The starting design is a nanobody modelled against a bacterial DUF7793 domain-containing protein. It sits with its CDR2 and CDR3 loops along a helix of the target, reaching also to a neighbouring strand and nearby loops.

Target sequence: MKTYKLSFGIITILKANLAEVIIDDGVVLDMKMVKEYHTFLIEKLEVPFFLLINKKYSYTYTFEAQKSIVNKNIVKAMAVVTHAYVSKLATDVLINMNRDNGWNIKMFKSREEALEWLENQA

Starting nanobody: EVQLVESGGGLVKPGGSLRLSCAASGFTLSDRLMAWFRQAPGKEREFVSAIYRNGYTTYADSVKGRFTISRDNAKNSLYLQMNSLRAEDTAVYYCAARRSDKYNIYEVDAYAYWGQGTLVTVSS

Predicted starting complex, target first:
Amino acid sequence: MKTYKLSFGIITILKANLAEVIIDDGVVLDMKMVKEYHTFLIEKLEVPFFLLINKKYSYTYTFEAQKSIVNKNIVKAMAVVTHAYVSKLATDVLINMNRDNGWNIKMFKSREEALEWLENQA
Amino acid sequence: EVQLVESGGGLVKPGGSLRLSCAASGFTLSDRLMAWFRQAPGKEREFVSAIYRNGYTTYADSVKGRFTISRDNAKNSLYLQMNSLRAEDTAVYYCAARRSDKYNIYEVDAYAYWGQGTLVTVSS
Repeated sequence: MKTYKLSFGIITILKANLAEVIIDDGVVLDMKMVKEYHTFLIEKLEVPFFLLINKKYSYTYTFEAQKSIVNKNIVKAMAVVTHAYVSKLATDVLINMNRDNGWNIKMFKSREEALEWLENQA
Repeated sequence: EVQLVESGGGLVKPGGSLRLSCAASGFTLSDRLMAWFRQAPGKEREFVSAIYRNGYTTYADSVKGRFTISRDNAKNSLYLQMNSLRAEDTAVYYCAARRSDKYNIYEVDAYAYWGQGTLVTVSS
């Protein structure tokens, strides 16, 4: 298990095809960061892979980044762990805005439940 | 000494095909993410395609379905097969090898080594 520091936060490689993503507090994700993010994931993980998005901190997206953050050609499923009501609402908006894009994504209050769900998506 | 040498450029009619080659020396090509960029007259150098060390490929939207990046590890060479060429594809094409510390592969500053370029002209 190895943790990497990137411009927007940290990514921890949990398995060959599974990573945990934590975005730093106050980050506004833009297209430069999205491109960095996708390149990192493709290099470090077996494609297609699973993501555990741990929303430990508050962050937002530019409009273009919000539309582009998920590359469904490389991501098989995403579990989003929300720790605050505002984070849950923001995640709901993101999912609803992209529901026609076929994202395999689900929210959880617990990291353990999120990991169990991801295992069942294999 | 690291060198990248492109070849295969030329004049081709719209709808035609062309295959570009890039011979690498001074490093093992499969140890790096490799890319093709292009620069049309009066424009900035723009990303065309990349192949990751693990073989994953990505393409600019403007060339998806028409261009195919590949490599031959035995010949230490990178290729770009260009089909259904259009006038808008006219440019100098560059082979590039990625820097290990840069992740935004769509930017020129992510690349440490560049070839001299090979000219592709698509004209009636």

Residues are numbered sequentially along each chain, not by an antibody scheme. From CDR2, the binder's Tyr52 rests on target Thr39, Ile42 and Glu43, its Asn54 hydrogen-bonds to the backbone of Ile42, and its Tyr56 lies against target Ile42, Val47 and Ile74. From CDR3, Arg98 pairs with target Glu43, Tyr103 spans target Leu6 and the helix, Ile105 meets target Thr39, and Asn104 and Tyr106 lean on target Lys35. All structures and outcomes here come from computational prediction and assessment of the interface, not from measurement. Each variant is built on and compared with the best design so far, called the incumbent.

Binder Tyr103 packs against target Leu6, Glu36, Thr39 and Phe40, and its backbone hydrogen-bonds to Thr39. What does Y103D do to the interface?

Result: The modelled interface deteriorates, and the variant has no reliable pose from which to read new contacts. Aspartate is probably too short and polar to cover Leu6 and Phe40, and it would bring a negative charge close to Glu36.

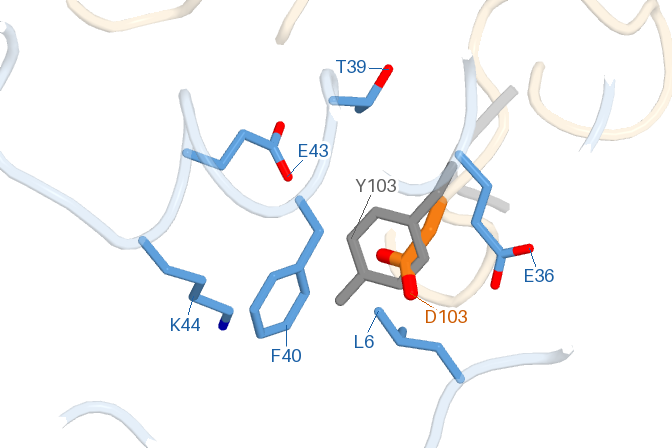
Y103D beside target Leu6, Glu36, Thr39 and Phe40, with the old side chain in gray, the new one in orange and target residues in blue. Here and below, any dashes link polar atoms that lie close in one sampled model; the discussion ignores those that don't recur across predictions.

Y103F keeps the ring that lies against target Leu6, Glu36, Thr39 and Phe40, removing only its hydroxyl. How does this variant compare with the starting design?

Result: It ranks lower, and its placement on the target is uncertain. The hydrogen bond to Thr39 uses the binder's backbone, so the known contacts do not explain the loss. The hydroxyl seems to contribute something that the ring alone cannot supply.

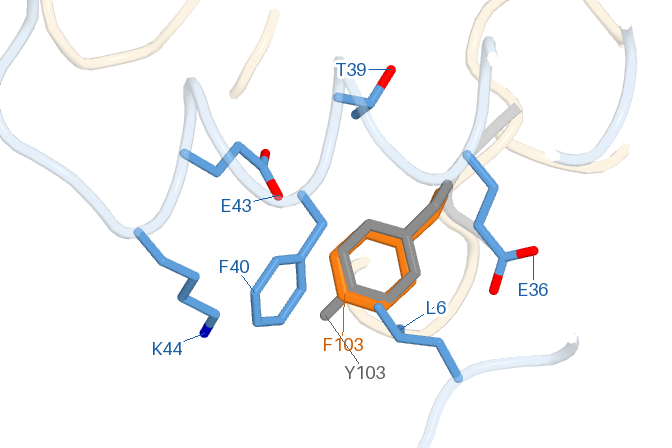
Y103F among target Leu6, Glu36, Thr39, Phe40, Glu43 and Lys44.

What if a small, branched hydrophobic side chain takes over the tyrosine's place against target Leu6 and the helix, as in Y103V?

Result: The variant scores far below the starting design, with no dependable model of the complex. Valine has neither the ring nor the hydroxyl, and it likely cannot reach across from the helix to the strand. Tyr103 stays.

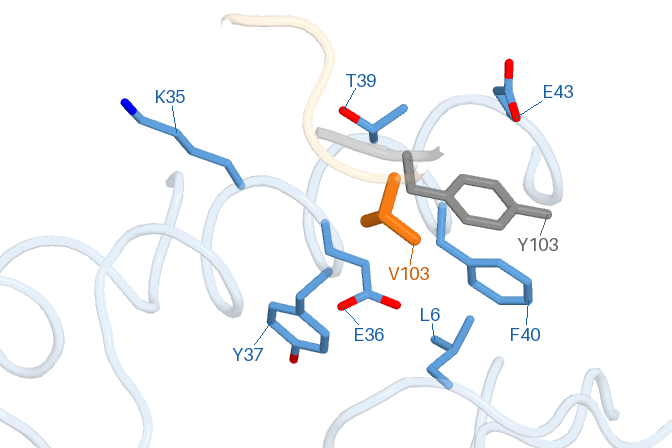
Y103V laid onto the earlier design's pose, near target Leu6, Glu36, Thr39 and Phe40.

Arg98, at the start of the binder's CDR3, forms a salt bridge with target Glu43. How does R98K, which presents the positive charge on a different side chain, fare?

Result: The modelled interface improves, and R98K is carried forward in the new incumbent. Lys98 keeps the salt bridge and also packs against Glu43. Its slim, flexible chain may settle alongside the glutamate more easily than arginine with its broad guanidinium group.

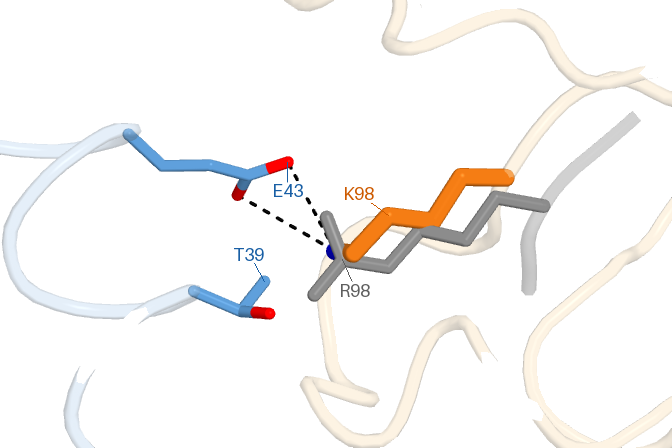
R98K with target Thr39 and Glu43.

In CDR2, Tyr52 hydrogen-bonds to target Thr39 while resting on Thr39, Ile42 and Glu43. What follows when Y52F removes its hydroxyl?

Result: The replacement is predicted to be about neutral, and the incumbent keeps Tyr52. Phe52 loses the hydrogen bond but covers the same target residues, which suggests that the ring's packing provides most of this position's value.

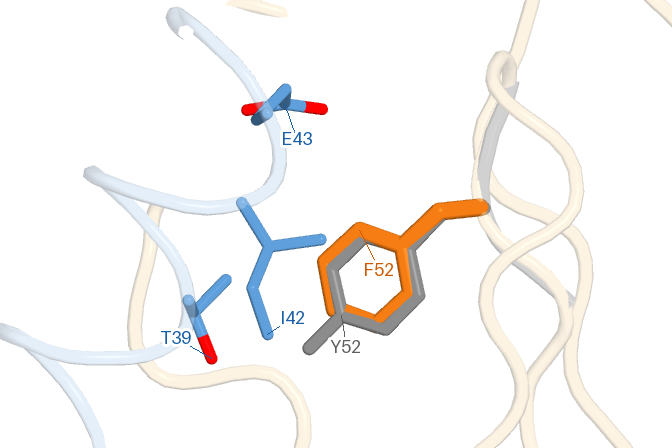
Y52F against target Thr39, Ile42 and Glu43.

The next binder residue, Arg53, only grazes target Glu43. What is the effect of R53Y?

Result: Predicted affinity is lower, even though Tyr53 now packs against Glu43. One possible reason is that arginine's positive charge complements this acidic part of the helix without needing close contact, and the added packing does not make up for its loss.

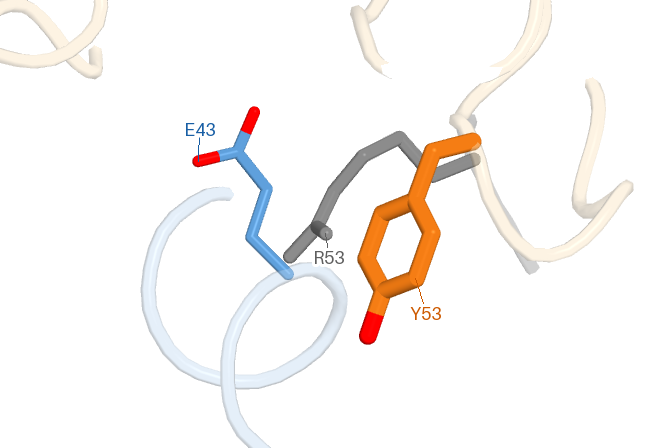
R53Y next to target Glu43.

Tyr106 in CDR3 leans on target Lys35. Where does Y106M, which trades the ring for a flexible nonpolar chain, rank?

Result: It ranks far lower than the incumbent, and no trustworthy pose emerges. An aromatic face can support a lysine's hydrocarbon chain and interact favorably with its charge. Methionine presumably offers a poor substitute for that flat, rigid surface.

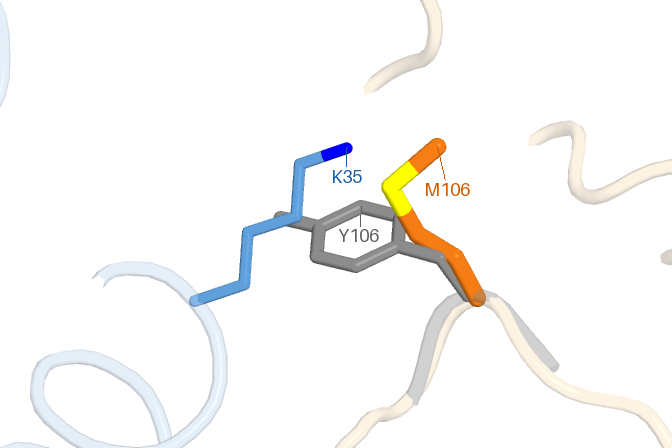
Y106M laid onto the earlier design's pose, beside target Lys35.

Binder Asn54 hydrogen-bonds to the backbone of target Ile42, near the end of the helix. What happens with the similarly sized but nonpolar side chain of N54V?

Result: The replacement is predicted to be deleterious. Val54 packs against target Ile42 and Val47 but cannot make the hydrogen bond, and contacts shift around it. Binder Arg53 now bonds to the Ile42 backbone, binder Thr58 bonds to target Lys35, and Lys98 touches target Thr39. Meanwhile Tyr52 loses its packing with Glu43, and Tyr56 its packing with Ile42. The asparagine may hold CDR2 in a position that suits both tyrosines, and the new contacts apparently do not compensate.

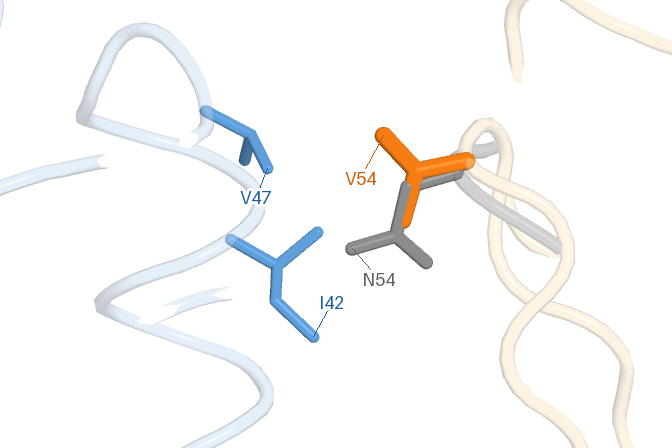
N54V with target Ile42 and Val47, the old binder laid onto the new pose.

How does the design respond to Y52I, which puts a branched aliphatic side chain where the binder's tyrosine covers target Thr39, Ile42 and Glu43?

Result: The modelled interface deteriorates sharply, and the binder can no longer be placed with confidence. Since phenylalanine is tolerated here, the likely problem is shape, with a flat ring fitting the helix surface in a way that isoleucine does not.

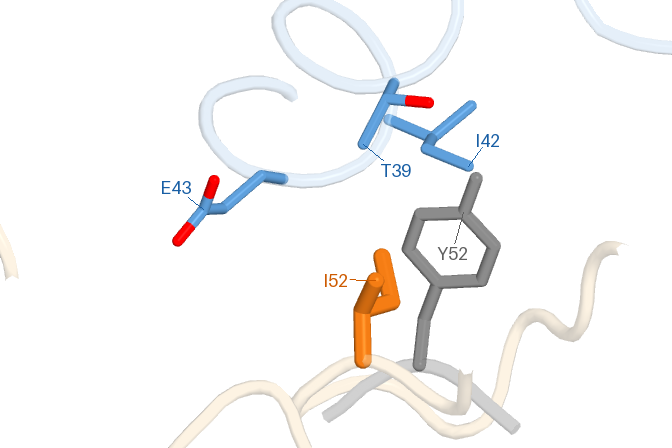
Y52I near target Thr39, Ile42 and Glu43.

N54W exchanges the small binder amide that bonds to the backbone of target Ile42 for a large indole. What is the predicted consequence?

Result: Predicted affinity is much lower, and the pose is too uncertain to interpret. Tryptophan probably cannot reproduce the geometry of asparagine's hydrogen bond, and its bulk may crowd the end of the helix, which would explain a larger penalty than valine's.

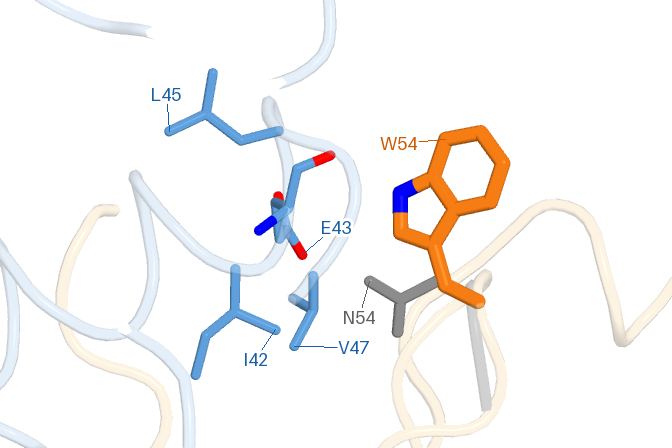
N54W laid onto the earlier design's pose, with target Ile42, Glu43, Leu45 and Val47.

Y52V leaves only a short branched side chain in place of the binder ring that rests on target Thr39, Ile42 and Glu43. How does it compare with the incumbent?

Result: It scores below the incumbent. Val52 still touches Ile42 and Glu43 but no longer reaches Thr39, while binder Asn54 gains a hydrogen bond to the backbone of target Leu45. Reduced coverage of the helix is a plausible cause, consistent with a preference for an aromatic ring. The contacts do not show why valine costs less than isoleucine.

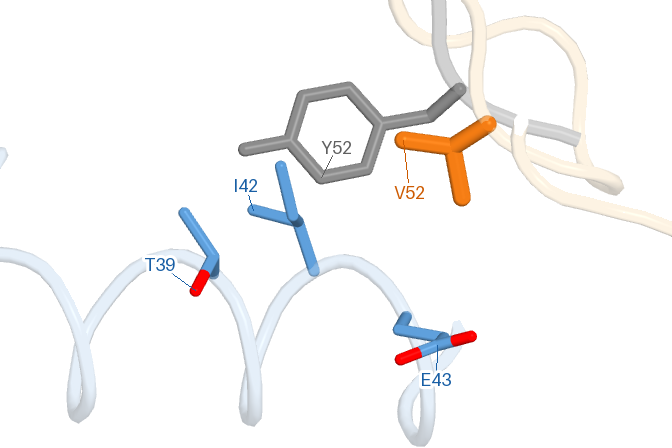
Y52V alongside target Thr39, Ile42 and Glu43.

Ile105 in CDR3 packs against target Thr39. What does trimming it to a methyl group with I105A do?

Result: The variant ranks higher and becomes the incumbent, now carrying R98K+I105A. Ala105 still packs against Thr39, and its backbone now hydrogen-bonds to that residue. Elsewhere, binder Leu33 in CDR1 gains contact with target Glu43, and binder Asn104 bonds to the backbone of target Lys32 and regains packing against Lys35. The smaller side chain seems to let the loop settle closer to the helix, bringing its main chain within bonding distance.

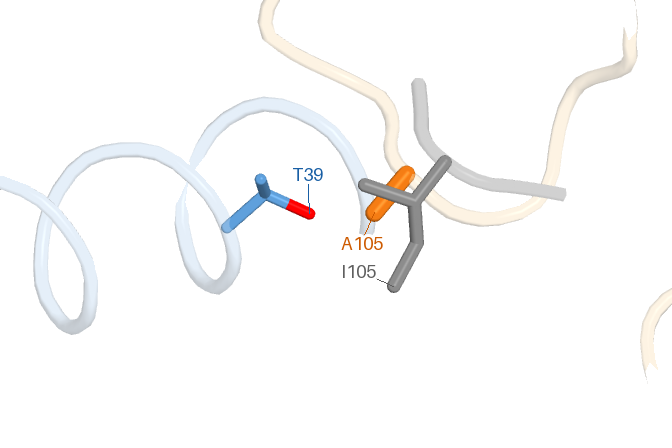
I105A at target Thr39.

Y106D places a negative charge where the binder's ring lies against the positively charged target Lys35. How does this variant fare?

Result: It is predicted to be strongly deleterious. No reliable pose is found, so there is no evidence that a salt bridge forms. Taken with Y106M, this suggests that the position depends on tyrosine's broad surface, whether to support Lys35 or to shape CDR3, and that an opposite charge is not enough.

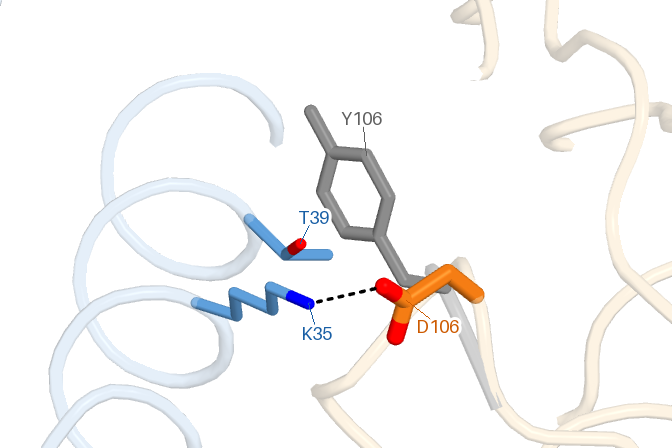
Y106D with target Lys35 and Thr39.

In the incumbent, Asn54 bonds to the backbone of target Ile42, while Tyr103 packs against target Leu6 and Phe40 and bonds through its own backbone to Thr39. What comes of N54T+Y103I?

Result: The pair scores far below the incumbent and yields no convincing pose. Threonine may be too short to stand in for asparagine, and isoleucine lacks tyrosine's ring and hydroxyl. Both ideas fit the earlier variants, but the loss cannot be assigned to either replacement alone.

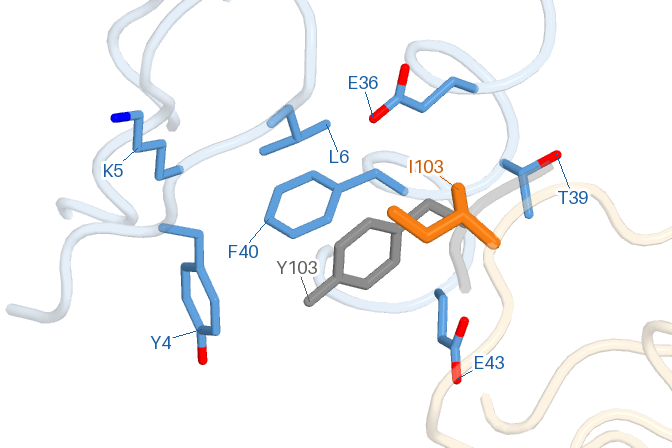
Y103I among target Tyr4, Lys5, Leu6, Thr39 and Phe40.

Binder Thr57 in CDR2 has no consistent contact with the target, and Glu107 in CDR3 only brushes target Lys32. What is the effect of T57I+E107D?

Result: The modelled interface improves, and both replacements are kept. Ile57 still makes no steady contact and Asp107 still only brushes Lys32, so the contacts do not explain the gain. An effect on loop conformation is conceivable, but neither replacement is tested alone and neither can take the credit.

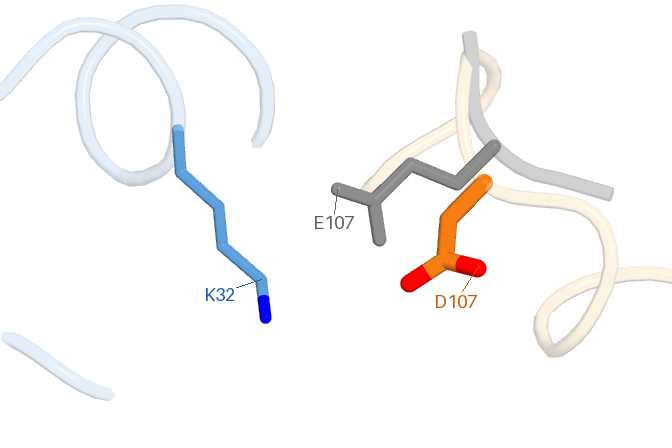
E107D near target Lys32.

The best design overall carries T57I+R98K+I105A+E107D. It ranks far higher than the starting design, and its interface is predicted with confidence.

Final nanobody: EVQLVESGGGLVKPGGSLRLSCAASGFTLSDRLMAWFRQAPGKEREFVSAIYRNGYITYADSVKGRFTISRDNAKNSLYLQMNSLRAEDTAVYYCAAKRSDKYNAYDVDAYAYWGQGTLVTVSS

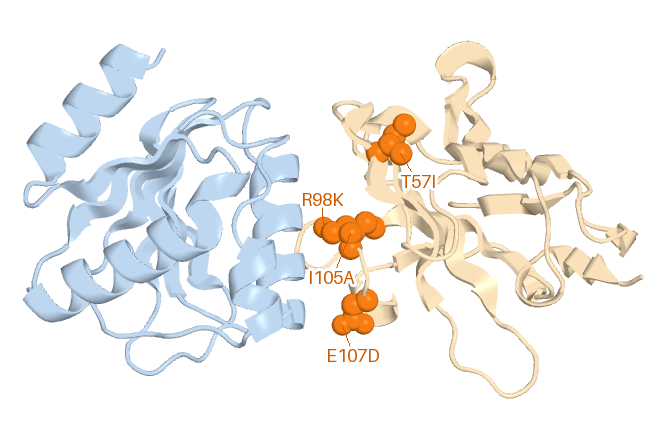
The whole final complex, with the target in pale blue, the binder in pale orange and the side chains that differ from the start as orange spheres.

The predictions favor a binder that covers the target helix from Lys35 to Glu43 with aromatic side chains. Binder position 103 does best with tyrosine, lying on target Leu6 and Phe40 with its backbone bonded to Thr39, and even phenylalanine falls short. Position 106 prefers tyrosine against Lys35. Position 52 wants a ring over Thr39, Ile42 and Glu43, but its hydroxyl appears dispensable, and its hydrogen bond is absent from the final model. Binder Tyr56, which is never varied, extends the final interface by packing against target Ile42 and Ile74 and hydrogen-bonding to Asn71.

Around these rings, the models favor asparagine at binder position 54 to bond with the Ile42 backbone, lysine over arginine at 98 to pair with Glu43, and a small alanine at 105, where the main chain can then bond to Thr39. Arginine is preferred to tyrosine at 53, and Ile57 with Asp107 is favored as a pair, for reasons that remain unclear. The predictions argue against exchanging the rings at 52, 103 and 106 for aliphatic side chains, putting aspartate at 103 or 106, and placing a nonpolar or bulky residue at 54.